# Changes to a minibinder against a Talaromyces cyanovirin-N domain protein

The target is a cyanovirin-N domain-containing protein from Talaromyces.

Target sequence: MQFSALLAAAATLLATASAGGFSKSCTSCRLGSSNTLYGCLCTNDAGKEIYNIVDLNKCMVNVNGQLIARANGDFGPSCTADGQNDQYTPCWTCGNGSGTDQSCPTLDDFLSNQNGALVCDV

Starting binder: QQQQQTKEERTEMIMDILIELAPELMAMNGPSNMQFEIEVDEDADEEDIIEQVVEAILKKMAKAQ

Computed backbone of the complex, before any changes:
């Protein structure tokens, strides 16, 4: 048993709280060209790597140019993919009634890896 | 296509292909997320990787029926 676990144990304790946190066990994340599909490679409890595609339309809503975690928020029609801050923080330009705003939601707040399945915690 | 790739490079290629080929599965009232088990040999070339990704997608489509 390798005691690099002291730092991993702290991360593990945070992961047992299970609100979001997918960035600790998912990698190779990116948006596809279809605007709302997000893909990651996530490690399940057995240590197997599982490729995941998530439709973020089911996870977020555009509220006045700001993307907020919300089940079935269907934000895609009012937003256009617009780069990323990092692989866990993609960005969209979203309509706000009179113009647009850029919104770069921290997906780690509401996406979790449930035994290799990337899930919206909404 | 005969170059040896790191695991990270194979993973990136698999994910790039998958995320661009999966929209039709997701758009047809599919679940909000889908999981794929995709295994390629360490010496797989790009064509082998594409074939494995397509096979995984077709298996998902067959199960969805």
């Amino acid at each position: 048993m390798q005691f690099s676990a002291l730092l991993a144990a702290a991360a593990t304790l945070l992961a047992t709280a299970s609100a979001g946190g997918f960035s600790k066990s998912c990698t190779s994340c990116r948006l596809g060209s279809s605007n709302t599909l997000y893909g990651c490679l996530c490690t399940n409890d057995a240590g197997k790597e599982i490729y995941n595609i998530v439709d973020l339309n089911k996870c977020m809503v555009n509220v006045n140019g700001q993307l907020i975690a919300r089940a079935n928020g269907d934000f895609g029609p009012s937003c256009t993919a617009d780069g990323q801050n990092d692989q866990y923080t993609p960005c969209w330009t979203c309509g706000n009634g009179s113009g647009t705003d850029q919104s770069c939601p921290t997906l780690d707040d509401f996406l979790s890896n449930q035994n290799g399945a990337l899930v919206c915690d909404v | 296509q005969q170059q040896q790739q790191t695991k990270e490079e194979r993973t990136e290629m698999i994910m790039d292909i998958l995320i661009e080929l999966a929209p039709e599965l997701m758009a047809m009232n599919g679940p909000s997320n889908m999981q794929f088990e995709i295994e390629v040999d360490e010496d797989a070339d790009e064509e082998d990787i594409i074939e494995q990704v397509v096979e995984a997608i077709l298996k998902k489509m067959a199960k969805a029926q």

All structures and outcomes here come from computational predictions assessed at the interface, and none was measured.

## The helix over the target's Arg30 and Tyr51

The first variant combined I14F, M15R and P23D in the binder's first helix. Ile14 had rested on the target's Tyr51, Met15 on its Arg30, Gly39, Cys40 and Tyr51, and Pro23 on its Ser34 and Leu37. The variant ranked far lower than the starting design. Asp23 hydrogen-bonded to the target's Ser34, but Phe14 found no steady partner. Arg15 brought a positive charge close to the target's Arg30, so repulsion probably contributed.

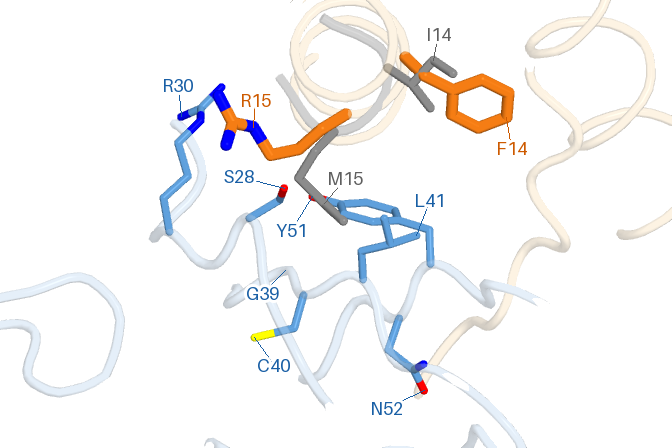
M15R and I14F near the target's Arg30 and Tyr51, with old side chains gray, new ones orange and target residues blue. The close-ups each come from a single predicted structure, whose polar contacts are dashed; the description keeps to bonds found in a majority of the models.

M15Y came next, with L18V and I38L. Like Met15, the binder's Leu18 and Ile38 had touched the target's Tyr51, and Leu18 also met its Ile53. This was far inferior by the score. No reliable pose emerged, leaving no contacts to explain the result.

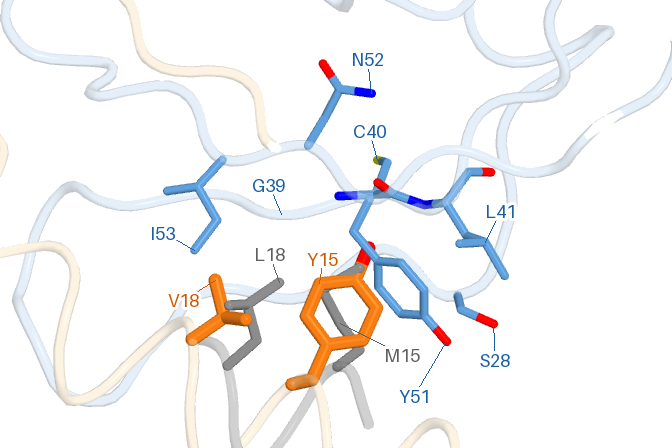
M15Y and L18V beside the target's Gly39, Tyr51 and Ile53.

E8Q, M15L, I19L and N33S were then applied together. Glu8 had no steady contact, and Met15 sat as described. Ile19 lay on the target's Arg30, Gly32, Leu37, Tyr38 and Ile53, while Asn33 touched its Val54 and hydrogen-bonded to its Leu118 backbone. The variant ranked higher and became the incumbent, carrying all four changes forward. Gln8 hydrogen-bonded to the target's Ser28, Leu15 added packing on that serine, and Leu19 extended to the target's Gly39. The binder's Ser33 kept the asparagine's contacts. The leucines may have fitted this surface more closely, although no change was tested alone.

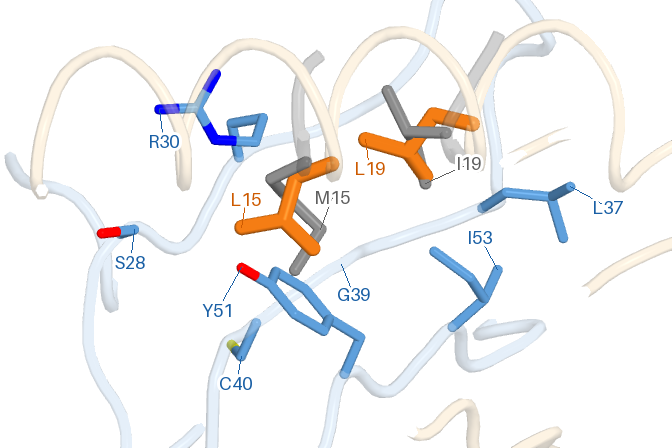
M15L and I19L with the target's Ser28, Arg30, Gly39 and Ile53.

Q8D, I14T, L15F and G30V altered the residue bonded to the target's Ser28, two that lay on its Tyr51, and a loop glycine grazing its Lys58. The score placed this variant far below the incumbent. Val30 gained a backbone hydrogen bond to the target's Lys58 and Thr14 kept its packing, but neither Asp8 nor Phe15 engaged the target's Ser28. The binder's Leu19 also lost the target's Tyr38 and Gly39, suggesting that the ring had disturbed the helix's seating.

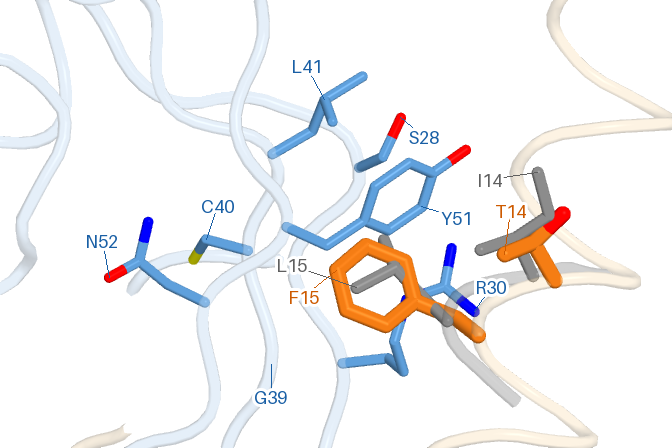
L15F and I14T near the target's Ser28, Leu41 and Tyr51.

L18F and L19F enlarged two leucines that shared the target's Ile53, while F36Q changed a strand residue paired through its backbone with the target's Tyr51. The result ranked far lower. All three positions kept their contacts, and Phe19 even reached the target's Leu31, but the binder's Leu15 came away from the target's Cys40. Crowding is a plausible cause, as is the loss of the Phe36 ring.

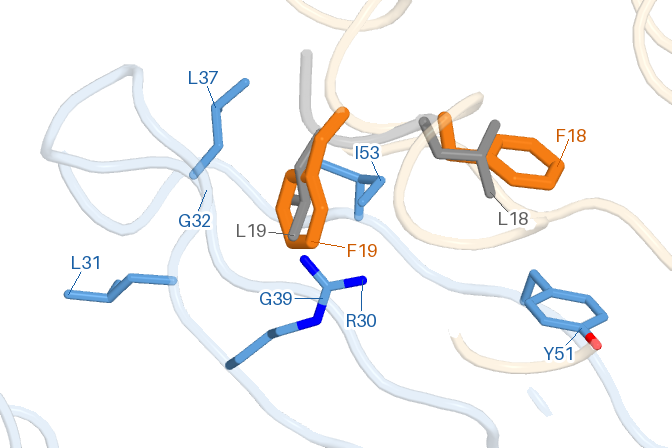
L19F and L18F against the target's Leu31, Tyr51 and Ile53.

## The loop and strand beside the helix

The next variant carried L15E, P31E, S32W and F36M. Leu15 had covered the patch between the target's Ser28 and Tyr51. Pro31 had brushed the target's Lys58, Ser32 had packed on that lysine, and the backbones of Ser32 and Phe36 had bonded to the target's Asp55 and Tyr51. By the score it was far inferior. Those backbone bonds survived, and Glu15 formed a salt bridge with the target's Arg30 and a hydrogen bond to its Ser28. However, it stopped packing on the target's Gly39 and Cys40, and the polar gains may not have repaid that loss.

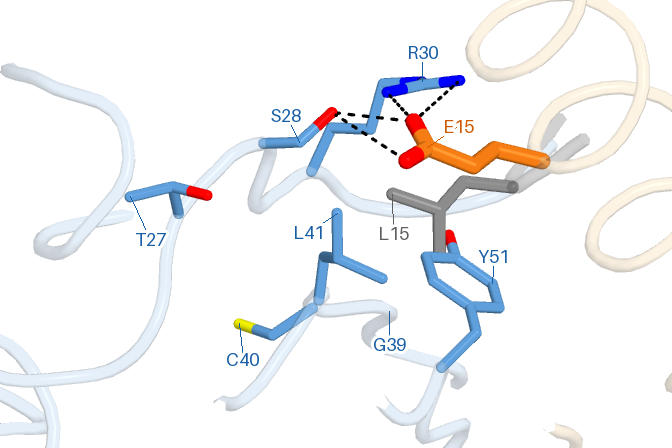
L15E among the target's Ser28, Arg30, Cys40 and Tyr51.

T11I, P31A and E37D replaced a threonine on the target's Leu41, the proline near its Lys58, and a glutamate that packed on its Lys48 and Ile50. The variant ranked about level, and the incumbent stayed. Ile11 still met the target's Leu41, and Asp37 preserved the glutamate's salt bridge to its Lys48 without the packing. These peripheral positions appeared fairly tolerant.

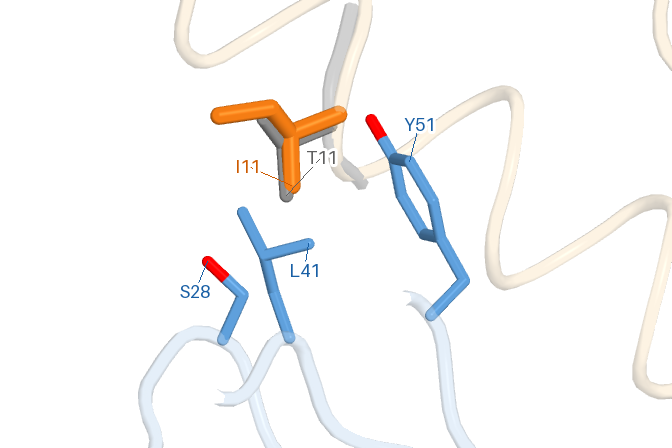
T11I beside the target's Leu41, Ser28 and Tyr51.

K7Q, P31H, S32D and I38F followed. Lys7 had formed a salt bridge with the target's Glu49, Pro31 and Ser32 had lain by its Lys58, and Ile38 had touched its Tyr51. This combination ranked lower. Asp32 gained a salt bridge to the target's Lys58 and Phe38 kept its packing, while Gln7 scarcely reached the target's Glu49 and His31 held nothing steadily. The binder's Gln8 lost its hydrogen bond, but the contacts singled out no cause.

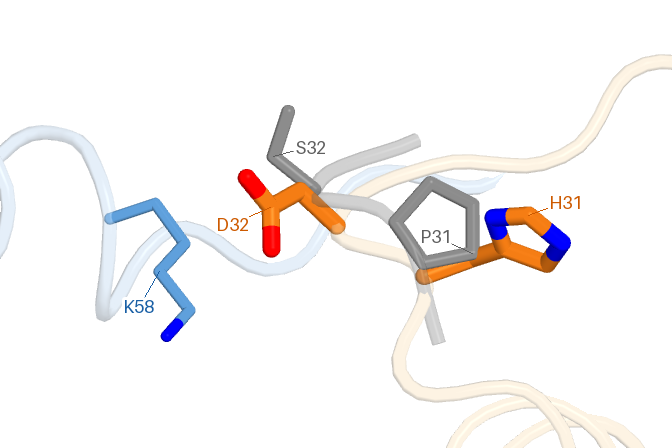
S32D and P31H near the target's Lys58.

E12A and D16G removed two acids salt-bridged to the target's Arg30. They came with I14E and F36V, at positions touching its Tyr51. The variant was far inferior by the score. Both salt bridges went, although Ala12 made a backbone hydrogen bond to the arginine. Glu14 hydrogen-bonded to the target's Tyr51, and Val36 stayed paired with it. Lost charge pairing and a helix loosened by glycine could both have mattered.

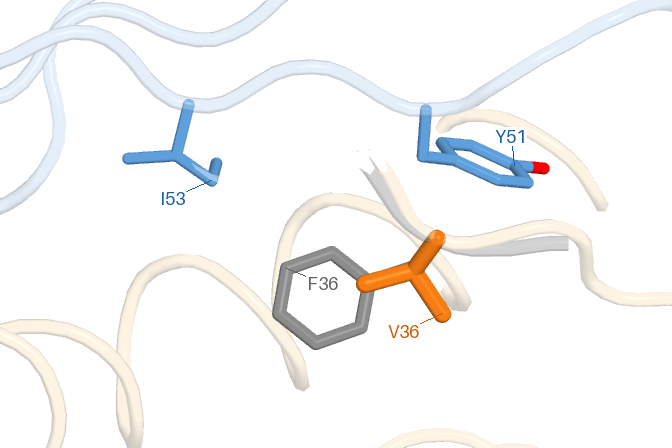
F36V beside the target's Tyr51 and Ile53.

E12Y, L19K, S33K and Q35E spanned helix and strand. Glu12 and Leu19 had both met the target's Arg30, the binder's Ser33 had touched the target's Val54, and Gln35 had lain on its Ile50, Asn52 and Ala117. This ranked far lower, and the complex could not be modelled with confidence. A lysine between the target's Arg30 and its nonpolar Leu37 and Ile53 would probably be unfavorable, though that is chemical inference alone.

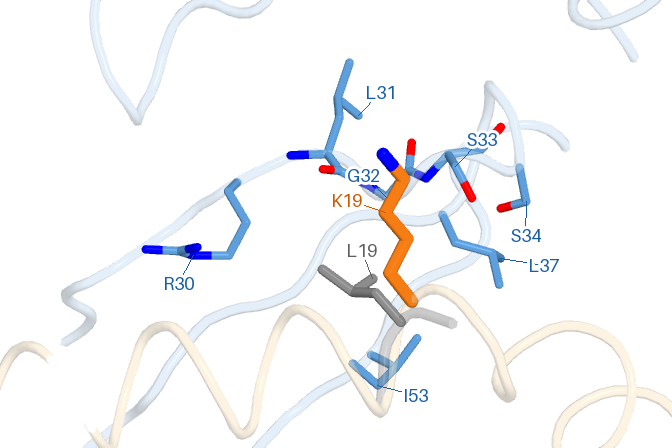
L19K laid onto the incumbent's pose, near the target's Arg30, Leu37 and Ile53.

## Around the target's Leu37 and Ile53

Another variant joined E12I, M26S and F36I. Glu12 had paired with the target's Arg30, Met26 had covered its Leu37 and Asp55, and Phe36 had bonded to its Tyr51 backbone. It proved inferior by the score. Ile12 packed on the arginine without a salt bridge and Ile36 kept the backbone bond, but Ser26 made no steady contact. Serine was probably too short to cover the target's Leu37.

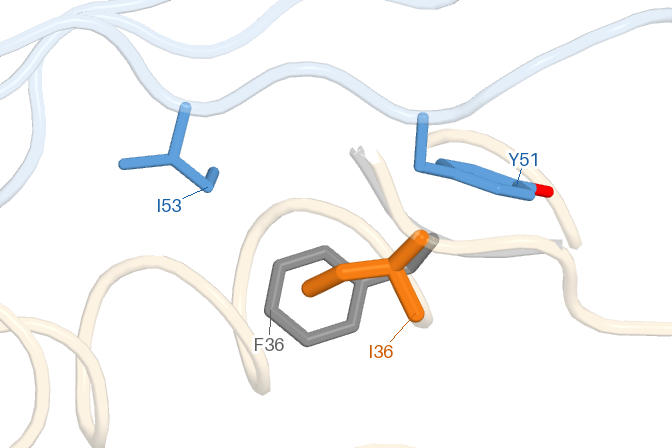
F36I next to the target's Tyr51 and Ile53.

L18F, L19I, P23R and Q35V changed the two leucines on the target's Ile53, the proline on its Leu37, and the glutamine hydrogen-bonded to its Asn52. The variant fell far lower in rank. Phe18 kept its partners and Arg23 packed on the target's Ser34 and Leu37, but Val35 lost the hydrogen bond. Ile19 no longer reached the target's Gly32, Leu37 or Tyr38. Isoleucine had reached them in the starting design, so the neighboring changes may have displaced it.

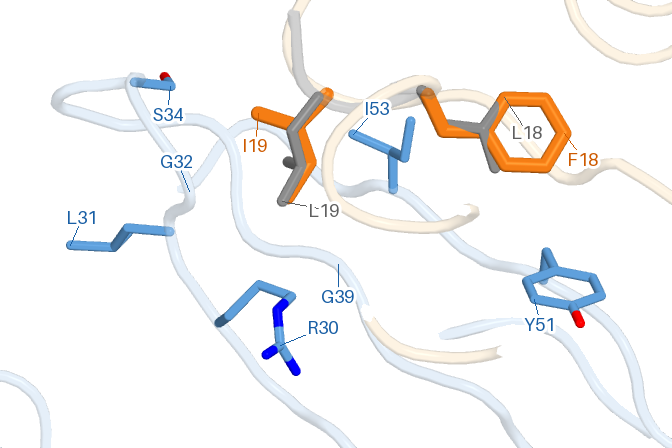
L19I and L18F with the target's Arg30, Gly39, Tyr51 and Ile53.

K7R, A22L and P31L replaced the lysine paired with the target's Glu49, an alanine on its Ile53, and the proline grazing its Lys58. Superior by the score, this variant became the incumbent with all three changes. Neither Arg7 nor the binder's Leu31 held a steady contact, so the salt bridge to the target's Glu49 was dispensable here. Leu22 packed on the target's Ile53, now joined by the binder's Met26. Fuller burial of that isoleucine is a likely explanation, though A22L was not isolated.

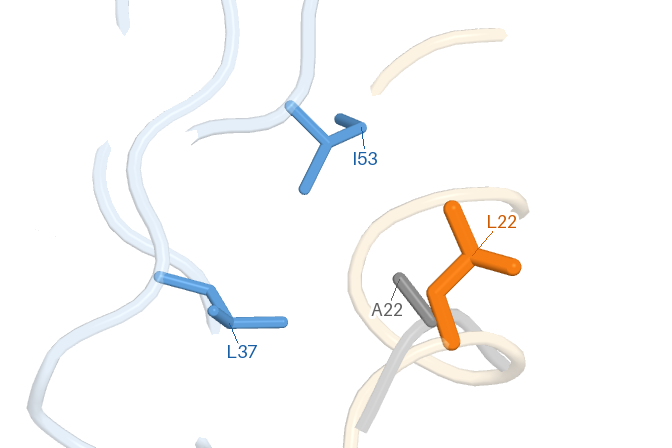
A22L beside the target's Leu37 and Ile53.

L19V, L22M, S33N and F36A were made on this new incumbent. Both leucines had touched the target's Ile53, the binder's Ser33 had met the target's Val54, and Phe36 had paired with its Tyr51. The variant ranked lower. Met22, Asn33 and Ala36 preserved those contacts, but Val19 retained only the target's Arg30 and Gly32. Valine seemed too short to span the patch.

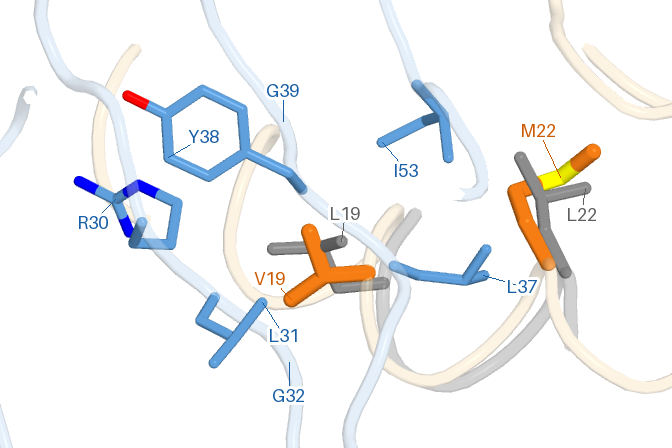
L19V and L22M near the target's Arg30, Leu37 and Ile53.

Then came E12Q, M26W and M34Q. Glu12 had packed on the target's Arg30, Met26 had covered its Leu37 and Ile53, and Met34 had made a backbone hydrogen bond with that isoleucine. The score judged the variant far inferior. Gln12 hydrogen-bonded to the arginine, but Trp26 left the target's Ile53 and Gln34 lost the backbone bond. Weaker strand pairing and poorer cover of the isoleucine probably both counted.

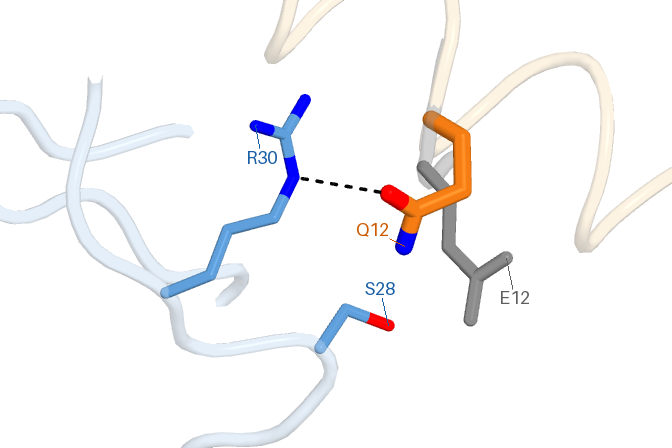
E12Q beside the target's Ser28 and Arg30.

## The target's Cys40 patch and strand edge

E12D, L15Q and L18F altered residues lying, respectively, on the target's Arg30, across its Gly39 and Cys40, and on its Tyr51 and Ile53. This variant ranked lower. Asp12 formed a salt bridge with the arginine, Gln15 hydrogen-bonded to the backbone of the target's Gly39 and Cys40, and Phe18 kept its partners. Yet position 15 lost the target's Ser28 and Tyr51, and the binder's Leu19 lost the target's Arg30 and Tyr38. New polar bonds apparently failed to replace close packing.

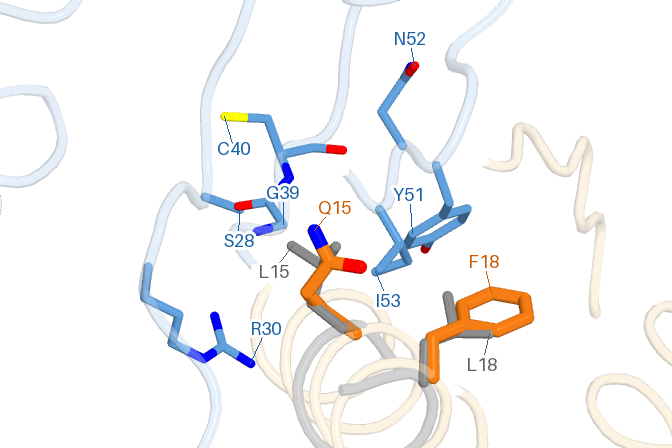
L15Q and L18F with the target's Gly39, Cys40, Tyr51 and Ile53.

I14L, L15D and E37D changed two residues on the target's Tyr51 and a glutamate on its Ile50. The variant was far inferior by the score and yielded no trustworthy pose. Since E37D had appeared earlier in a neutral variant, burying a charge at position 15 was the stronger suspect.

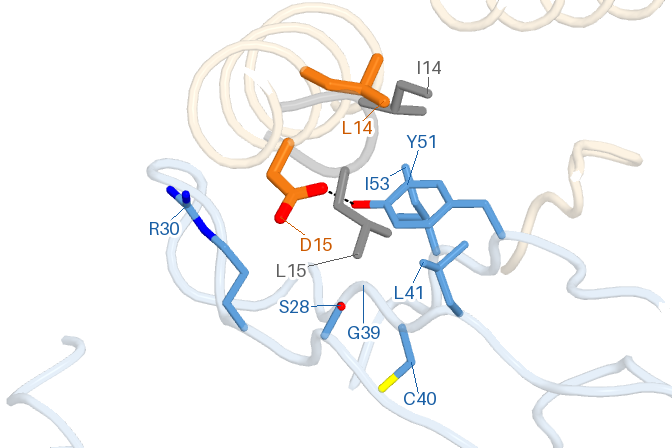
L15D and I14L near the target's Arg30, Cys40 and Tyr51.

I14Y, L15Y and Q35W put aromatic rings in place of the same pair on the target's Tyr51 and the glutamine bonded to its Asn52. It ranked far lower, with the binder's placement unresolved. Excess bulk would fit the other variants with rings at position 15, but no contacts could confirm it.

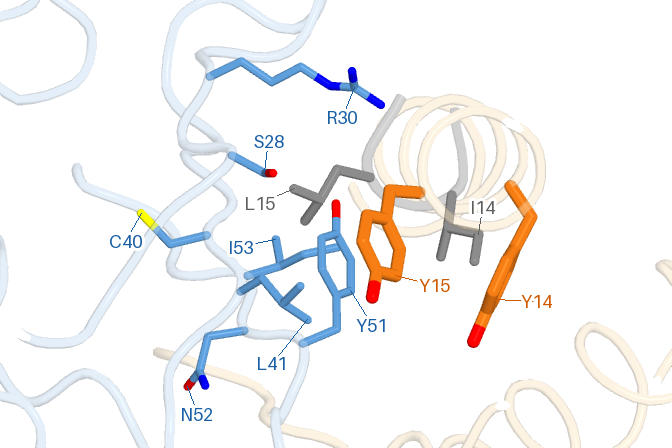
L15Y and I14Y beside the target's Cys40, Leu41 and Tyr51.

E20Q, Q35S and E37Y replaced residues hydrogen-bonded to the target's Ser33 and Asn52, and one packed on its Ile50. The score left this variant roughly even with the incumbent, which was retained. Gln20 made no steady contact and Ser35 only skimmed the target, while Tyr37 packed on its Lys48 and Ile50. Either the lost bonds mattered little or the tyrosine offset them.

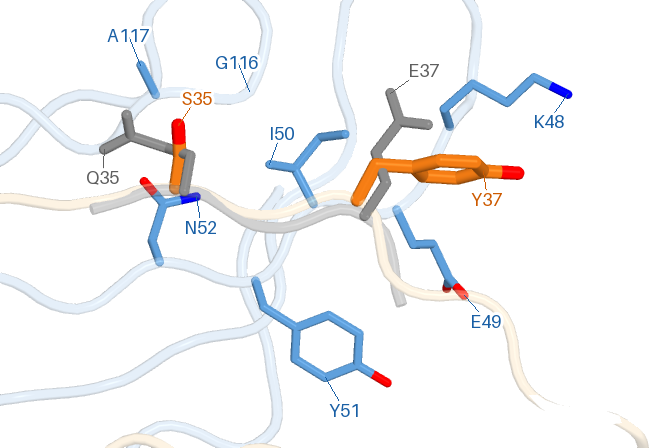
Q35S and E37Y along the target's Lys48, Ile50 and Asn52.

## What the target wants from a binder

The best design carried K7R, E8Q, M15L, I19L, A22L, P31L and N33S. It ranked far higher than the start, with a confidently predicted interface.

Final binder: QQQQQTRQERTEMILDILLELLPELMAMNGLSSMQFEIEVDEDADEEDIIEQVVEAILKKMAKAQ

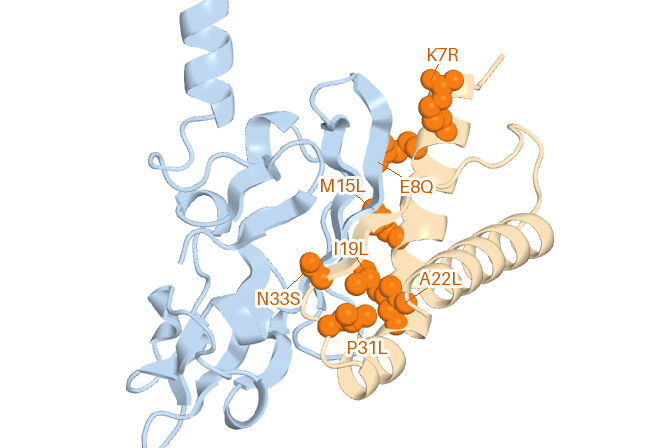
The whole final complex, with the target pale blue, the binder pale orange and side chains differing from the start as orange spheres.

The predictions favored a helix laying medium-sized nonpolar side chains across the target's Gly39, Cys40, Leu37, Tyr51 and Ile53. On the binder, that meant leucines at 15, 18, 19 and 22, flanked by Ile14 and Met26. Around them, the binder's Glu12 and Asp16 faced the target's Arg30, and its Gln8 reached the target's Ser28. Backbone bonds from binder positions 32, 34 and 36 paired with the target's Asp55, Ile53 and Tyr51. Every variant replacing Phe36 ranked lower even where its backbone bond persisted, perhaps because the ring supported the binder's own fold.

Changes always came in groups, so these preferences remain inferences. The predictions disfavored charged, polar or aromatic residues at binder position 15, rings at 14, 18 and 19, valine or lysine at 19, and extra polar bonds gained at the expense of central packing. Binder positions 7, 11, 31 and 37 appeared to leave more freedom.